# Mutating a minibinder against a FaeA-like protein

The target is a FaeA-like protein from Sphingomonadaceae.

Target sequence: MTRHRSDTSAAAYAGIAPMADHLRAVVHKVLYAHPSGLTVDETCKVAGYARYSLQPRFTELLKKGMIRDTGQRRRNVSGANAIVWRATVLDRQEGAA

Starting binder sequence: SEEELKEEEERLEEREDELEEILSYLFYILFFIHPLIVEAKKKAKSSPGARIILPILKEIFDALEEIDFNIAEELDEVRDKLAKVRRKRAAQ

Predicted complex (target, then binder):
Amino acid sequence: MTRHRSDTSAAAYAGIAPMADHLRAVVHKVLYAHPSGLTVDETCKVAGYARYSLQPRFTELLKKGMIRDTGQRRRNVSGANAIVWRATVLDRQEGAA
Amino acid sequence: SEEELKEEEERLEEREDELEEILSYLFYILFFIHPLIVEAKKKAKSSPGARIILPILKEIFDALEEIDFNIAEELDEVRDKLAKVRRKRAAQ
Repeated sequence: MTRHRSDTSAAAYAGIAPMADHLRAVVHKVLYAHPSGLTVDETCKVAGYARYSLQPRFTELLKKGMIRDTGQRRRNVSGANAIVWRATVLDRQEGAA
Repeated sequence: SEEELKEEEERLEEREDELEEILSYLFYILFFIHPLIVEAKKKAKSSPGARIILPILKEIFDALEEIDFNIAEELDEVRDKLAKVRRKRAAQ
């Protein structure tokens, strides 16, 4: 009988920071493509990720100044009013003319 | 009053920080449990132990995901209240 132990724990630890980086990029890209704004739940539906994976990315992006609260609210299925978020437009002085 | 609004804002900011931290921990916990579920699913065909543990892991995962959802909803409520308090203070 041969047993092989998986290094799944070590791989999971090594994957946290790159996964969070990836998920932040996903959230920002989705919000950027929807300039009228999305809730967390709407973003999850568009991106195909679970709420627990994307929710902290909103806090992180907010603190980085990359997204903002639109001031709008949308009622979700639970009946709670969810914040509508959008990507912040930064430093757009250069370009076409 | 101005002092009451300041104290409310500070309480809400403290609560916001707590909820954000809880959601960060829940992400880590769920991130680590998920591969255990994946591994148990792969082994369930040939391992009686994996077949027993798999539904237990799923139950734990689902319960934590529900808590995560409820915490996230409260965070939105807190942020909404903060926005209102901050507007009231800015109008003074």

All structures and binding outcomes here are computational predictions, not measurements.

## Asp76→Ser

The binder's Asp76, in helix 2, rests against target Ile83. Replacing it with serine is computed to be strongly unfavorable, so the starting design remains the current lead. The variant cannot be placed reliably on the target, suggesting that aspartate's charge or reach matters here.

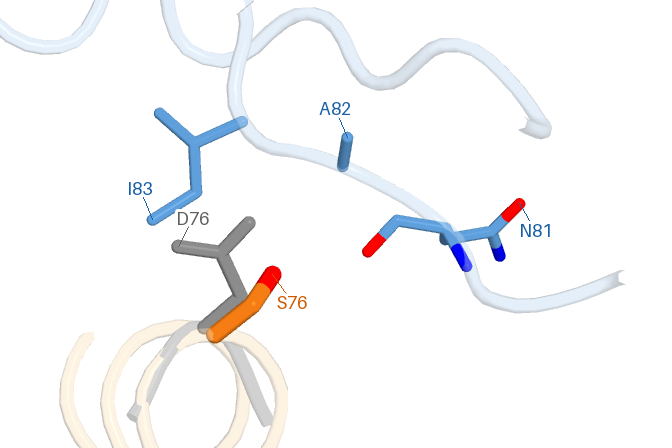
Asp76→Ser overlaid on the earlier pose near target Asn81, Ala82 and Ile83, with the old side chain gray, the new one orange and target residues blue. Only one of the repeated predictions is pictured each time, with dashes for its possible hydrogen bonds; the text counts only contacts that most of the models share.

## Leu23→Val/Glu73→Asp

Binder Leu23, in helix 1, touches target Gln55, while Glu73, in helix 2, hydrogen-bonds to target Ser78. The predicted effect of shortening both is positive, and this variant becomes the current lead.

Val23 adds target Pro56. Asp73 keeps its hydrogen bond and gains, on the target, a salt bridge with Arg51, a hydrogen bond to Asn76 and contact with Ala80. The shorter acid probably fits this polar cluster better, though either mutation could contribute.

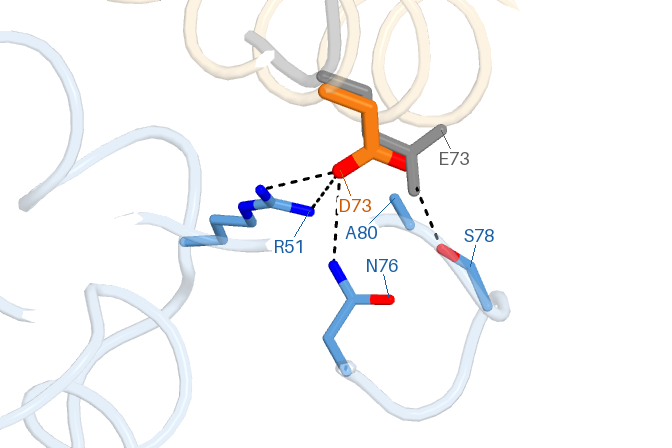
Glu73→Asp with target Arg51, Asn76, Ser78 and Ala80.

## Asp73→Tyr/Leu75→Ser/Asp80→Glu

Along helix 2, Asp73 holds that cluster, Leu75 grazes target Gln55 and Thr59, and Asp80 pairs with target Arg73. These mutations are expected to hurt badly and are dropped.

The binder docks differently, with Tyr73 against target Thr8, Ser9, Ala12 and Tyr52, Ser75 brushing Arg51, and Glu80 lacking a steady partner. Losing the Asp73 network plausibly drives the rearrangement.

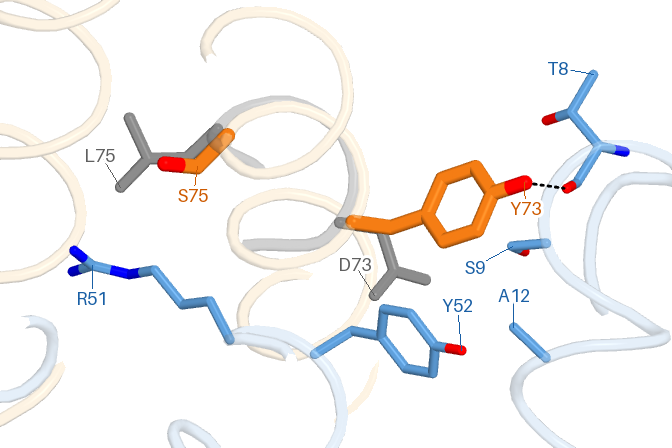
Asp73→Tyr/Leu75→Ser near target Thr8, Arg51 and Tyr52, with the old binder overlaid on the new pose.

## His34→Gln

His34, in binder helix 1, only skims target Tyr52. Glutamine is computed to be neutral and is not adopted. It makes no lasting contact, so the histidine's light touch probably contributes little.

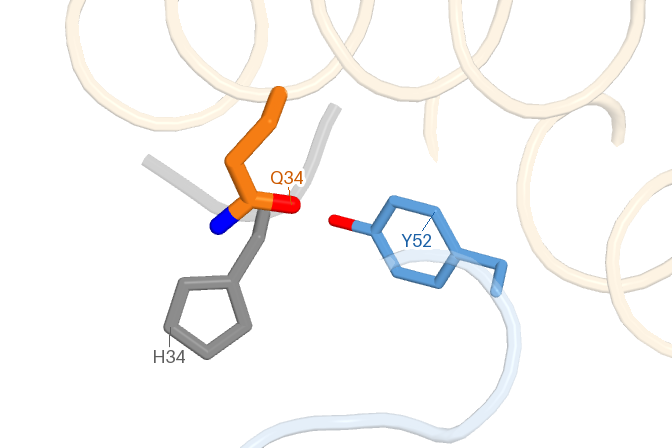
His34→Gln beside target Tyr52.

## Phe27→Ser

Phe27, in helix 1, covers target Tyr52, Ser53 and Pro56. The predicted effect of serine is negligible, and the current lead stands.

Ser27 retains Pro56 and hydrogen-bonds to the backbone of Tyr52. That bond may offset the missing ring and the packing lost by binder Val23 and Asp68.

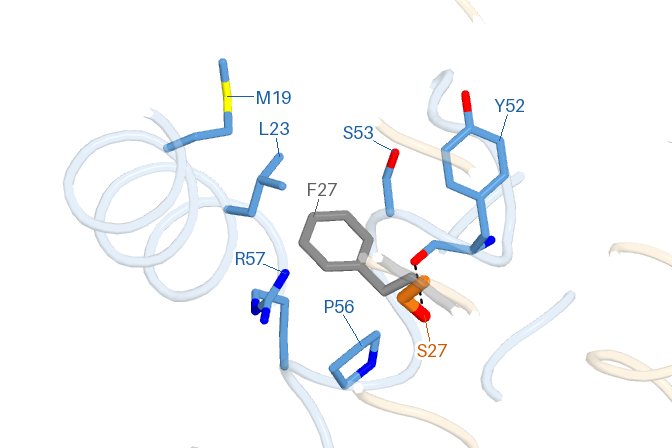
Phe27→Ser with target Tyr52, Ser53 and Pro56.

## Glu20→Gln/Leu30→Phe/Phe69→Trp

In helix 1, Glu20 touches target Thr59 and pairs with Lys63, and Leu30 meets target Tyr52. Phe69, in helix 2, lies against target Arg51. The combination is computed to be unfavorable and is set aside.

Gln20 trades the salt bridge for a hydrogen bond to Thr59. Phe30 keeps Tyr52 while binder Phe27 loses it, and Trp69 spreads over target Asp41, Arg51, Val77 and Ser78. The extra surface apparently fails to repay the losses.

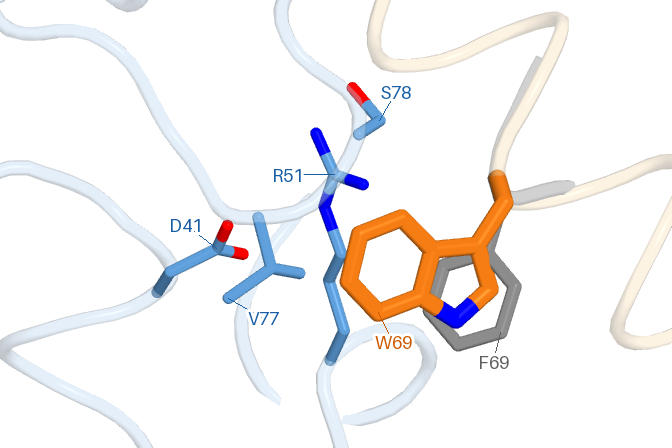
Phe69→Trp with target Asp41, Arg51, Val77 and Ser78.

## Pro35→His

Pro35 sits in binder helix 1 with no consistent target contact. Histidine is expected to help and joins the current lead.

His35 has no steady partner either, and binder Phe32 loses target Ile16, so contacts do not explain the gain. Proline disrupts helical hydrogen bonding, and removing it may steady the helix.

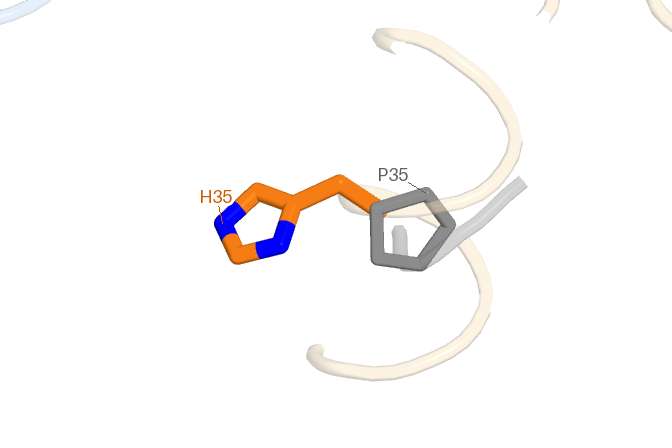
Pro35→His, with no target residue near enough to draw.

## Leu75→Gln/Asp76→Val/Arg79→Val

Binder Leu75 grazes target Gln55 and Thr59, and Asp76 now hydrogen-bonds to the backbone of target Ile83. Arg79, also in helix 2, bonds to Thr59 and leans on target Ile83 and Trp85. The predicted effect is strongly negative, leaving the current lead unchanged.

The binder shifts, bringing Gln75 to target Thr59 and both valines to target Leu62. Valine side chains cannot form the hydrogen bonds that likely held this helix in register.

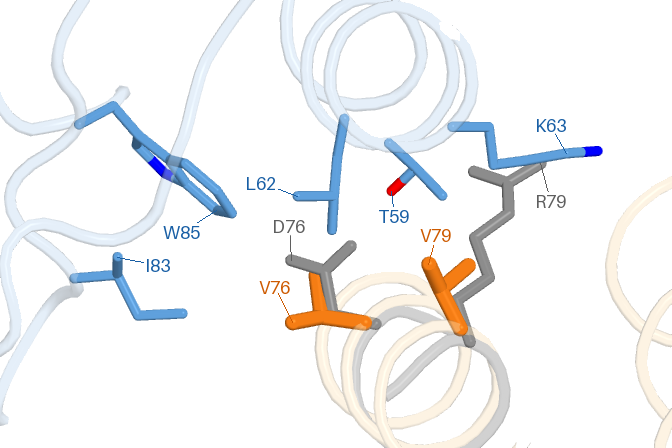
Asp76→Val/Arg79→Val near target Thr59, Leu62 and Ile83, with the old binder overlaid on the new pose.

## Leu30→Glu/Phe31→His

In helix 1, Leu30 contacts target Tyr52, and Phe31 contacts target Ile16 and Met19. This pair is computed to be highly unfavorable and is discarded.

In a shifted pose, Glu30 still reaches Tyr52, but His31 only skims the surface. This largely hydrophobic patch probably suits polar side chains poorly.

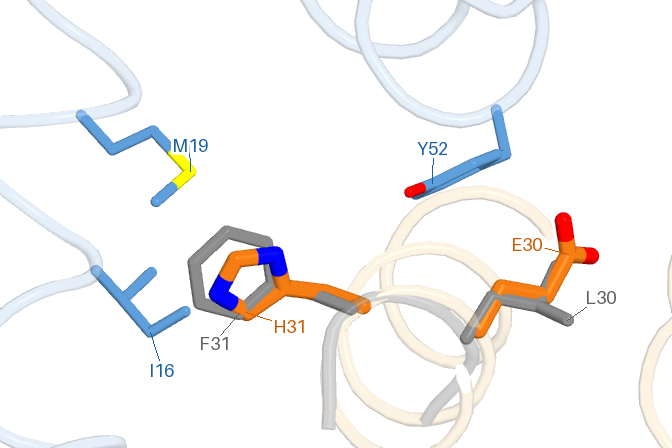
Leu30→Glu/Phe31→His with target Ile16, Met19 and Tyr52.

## Phe27→Tyr/Tyr28→Phe/Phe69→Leu

Binder Phe27 nestles among target Leu23, Tyr52, Ser53 and Pro56, while Tyr28 touches target Ile16 and Phe69 touches target Arg51. The mutations are expected to hurt severely and are not kept.

No dependable docking emerges. The added hydroxyl at 27 or the missing ring at 69 might be responsible, but their effects cannot be separated.

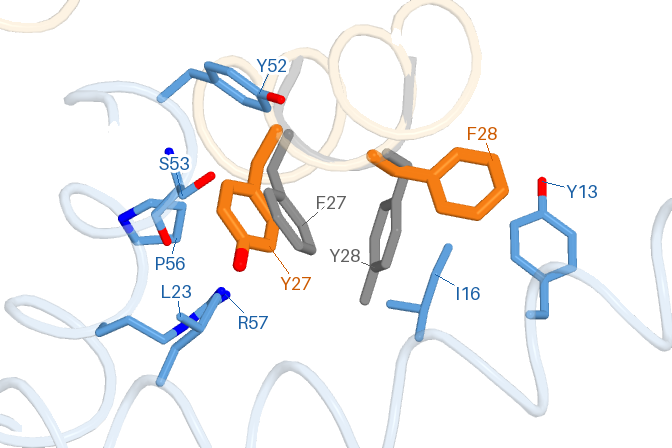
Phe27→Tyr/Tyr28→Phe overlaid on the earlier pose near target Ile16, Leu23 and Tyr52.

## Asp68→Asn/Asp73→Glu

In helix 2, Asp68 lies against target Tyr52, and Asp73 engages the cluster around target Arg51. The predicted effect is negative, so both aspartates stay.

Asn68 nearly loses Tyr52. Glu73 keeps target Ser78 and Ala80 but gives up Arg51 and Asn76, supporting the idea that the acid's length matters.

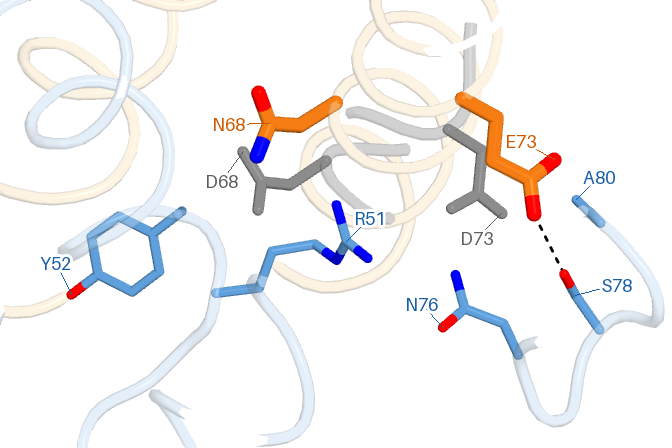
Asp68→Asn/Asp73→Glu with target Arg51, Tyr52, Asn76 and Ser78.

## Leu30→Gln/Arg79→Lys/Asp80→Glu

Binder Leu30 meets target Tyr52, Arg79 spans target Thr59, Ile83 and Trp85, and Asp80 pairs with target Arg73. This variant is computed to be very unfavorable and is dropped.

Its placement on the target is uncertain. Since every charge is preserved, side-chain shape or lost hydrophobicity is the likelier cause.

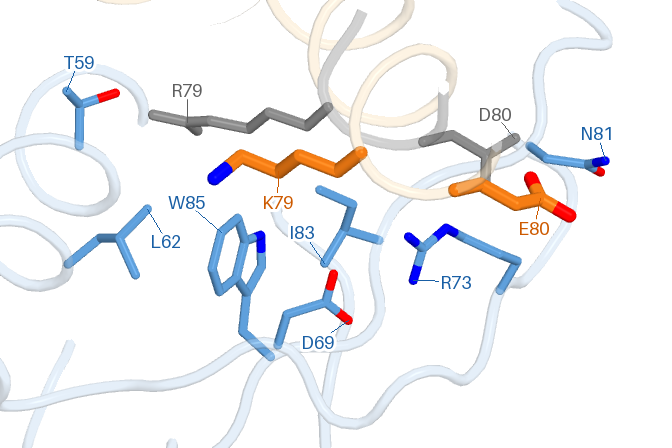
Arg79→Lys/Asp80→Glu with target Thr59, Arg73, Ile83 and Trp85.

## Ala72→Phe

Ala72, in binder helix 2, faces target Gln55. Phenylalanine is expected to hurt, and alanine stays.

The ring adds target Val40, but binder Asp68 moves from Tyr52 to Gln55, and binder Asp76 loses its bond to the target backbone. Bulk here seems to disturb neighboring contacts.

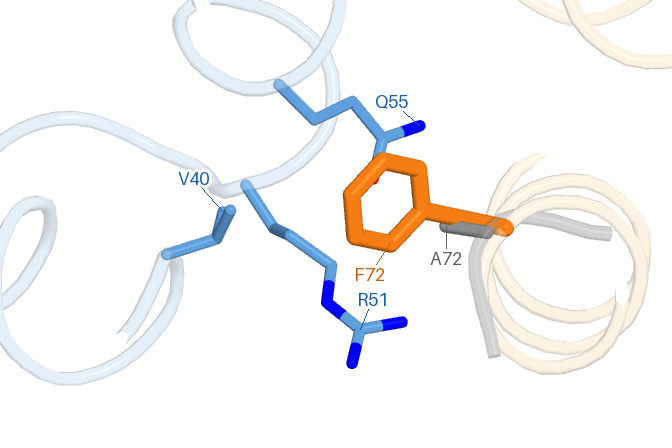
Ala72→Phe with target Val40, Arg51 and Gln55.

## Phe27→Ser/Asp80→Ser/Ala83→Ser

Binder Phe27 occupies the patch around target Pro56. In helix 2, Asp80 pairs with target Arg73, which Ala83 just brushes. The predicted effect is roughly neutral, and the current lead is retained.

Ser27 again bonds to the target's Tyr52 backbone, Ser80 hydrogen-bonds to Arg73, and Ser83 has no stable contact. The salt bridge at 80 appears replaceable.

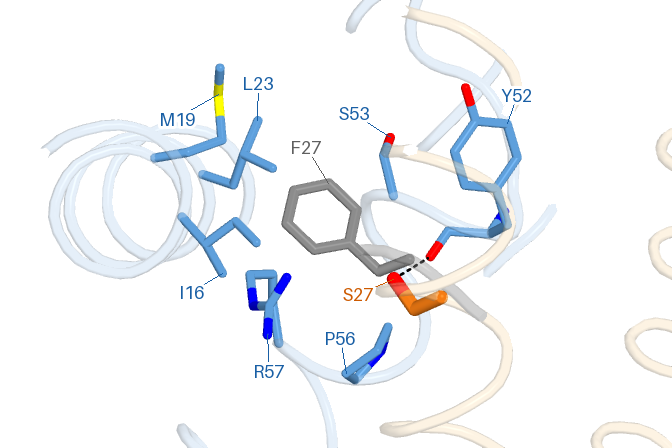
Phe27→Ser with target Leu23, Tyr52, Ser53 and Pro56.

## His34→Leu/Phe61→Leu/Ala72→Gln

Target Tyr52 is grazed by binder His34 and supported by Phe61 of helix 2, while Ala72 faces target Gln55. Computed to be strongly unfavorable, this variant goes no further.

Leu34 gains Tyr52 as Leu61 loses it. Gln72 adds target Arg51, and binder Asp76 again loses its backbone partner. Crowding at 72 and the missing ring may both contribute.

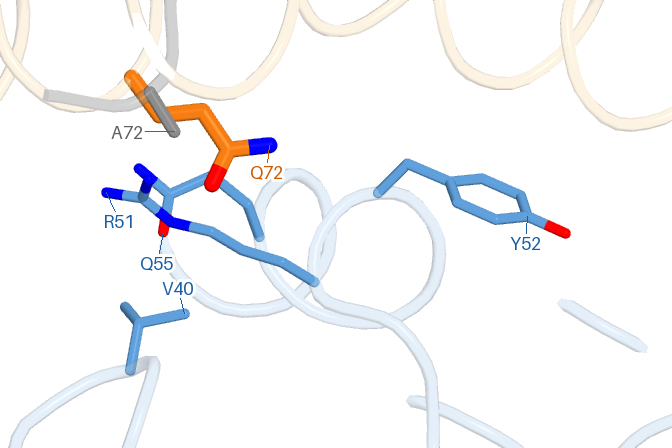
Ala72→Gln with target Val40, Arg51, Tyr52 and Gln55.

## Asp68→Asn/Ala72→Leu/Arg79→His

Binder Asp68 and Ala72 touch target Tyr52 and Gln55, respectively, and Arg79 bonds to target Thr59. The predicted effect is sharply negative, so none of these mutations is kept.

No trustworthy complex is obtained. Leucine may crowd position 72, and histidine may lack arginine's reach.

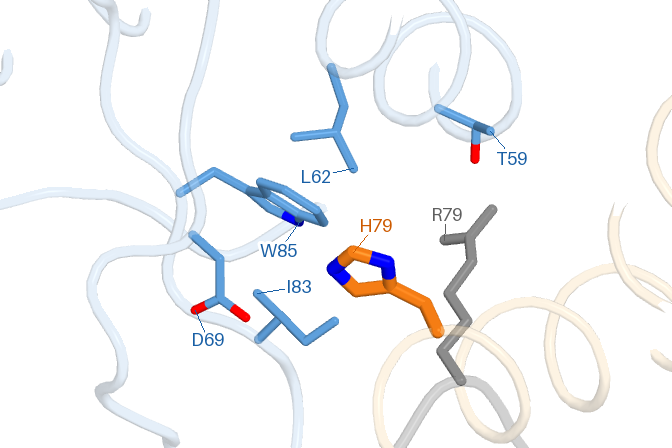
Arg79→His with target Thr59, Ile83 and Trp85.

## Leu30→Met/Ala83→Asn

Binder Leu30 rests on target Tyr52, and Ala83 lies just within reach of target Arg73. The pair is expected to hurt and is left out.

Met30 keeps Tyr52 and Asn83 gains a hydrogen bond to target Asp69, so the contacts leave the decline unexplained.

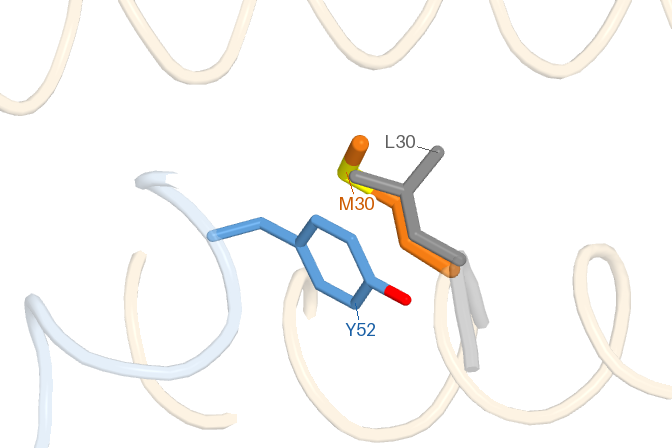
Leu30→Met beside target Tyr52.

## Phe61→Arg

Binder Phe61 helps surround target Tyr52. Arginine is computed to be unfavorable, and phenylalanine remains.

Arg61 finds no steady partner. Binder His34 now presses on Tyr52, but apparently cannot replace the lost aromatic packing.

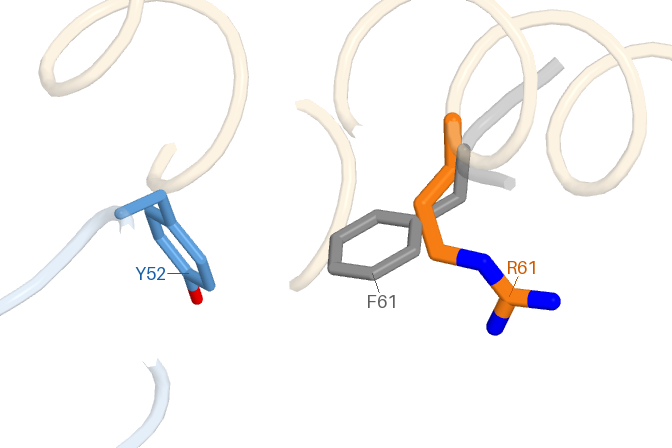
Phe61→Arg beside target Tyr52.

## Tyr28→Lys/Asp80→Val/Lys84→Asp

Binder Tyr28 touches target Ile16, Asp80 pairs with target Arg73, and Lys84, in helix 2, has no regular contact. The predicted effect is positive, making this the current lead.

Lys28 keeps Ile16, Asp84 grazes Arg73, and Val80 fits against target Arg73, Asn81, Ala82 and Ile83. Binder Asp76 leaves Ile83, while Phe27, Phe31 and Phe32 gain target Arg57, Gly15 and Ala12, respectively. Broader packing may outweigh the lost salt bridge, though no single mutation can be credited.

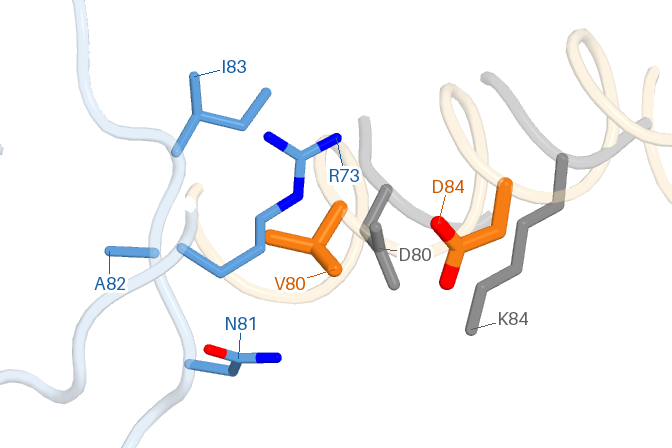
Asp80→Val/Lys84→Asp with target Arg73, Asn81, Ala82 and Ile83.

## The final design and what the target wants

This last variant is the best overall, with predicted binding far better than the starting design's. It carries Leu23→Val/Tyr28→Lys/Pro35→His/Glu73→Asp/Asp80→Val/Lys84→Asp.

Final sequence: SEEELKEEEERLEEREDELEEIVSYLFKILFFIHHLIVEAKKKAKSSPGARIILPILKEIFDALEEIDFNIADELDEVRVKLADVRRKRAAQ

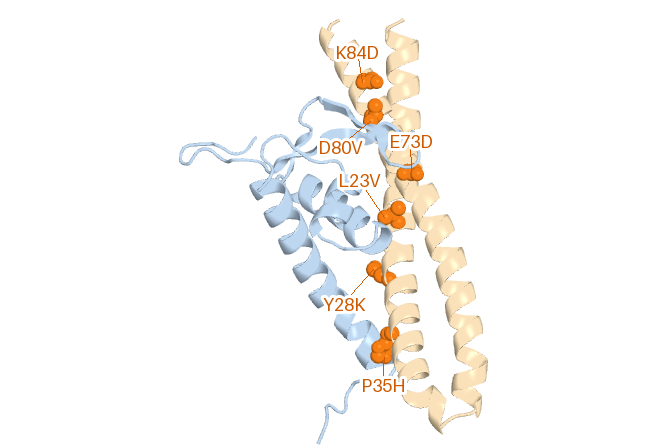
The final complex, with the target pale blue, the binder pale orange and side chains that differ from the start as orange spheres.

The predictions favor precise polar contacts from binder helix 2. Short acids at 73 and 76 both end up engaging target Arg51 and Asn76, and arginine at 79 reaches target Thr59. Beside them, alanine suits 72, and valine at 80 packs broadly. From helix 1, Glu20 pairs with target Lys63.

They also favor hydrophobic cover, with binder Leu30 and Phe61 around target Tyr52, Phe31 on target Ile16 and Met19, and Phe69 against target Arg51. Position 27 tolerates serine, and histidine is preferred to proline at 35. Evidence for binder positions 20, 30, 31, 69, 73, 79 and 80 comes only from combined mutations.

The predictions argue against bulk at 72, lengthening Asp73, removing the acid at 76, and placing polar or charged side chains at 30, 31 or 61.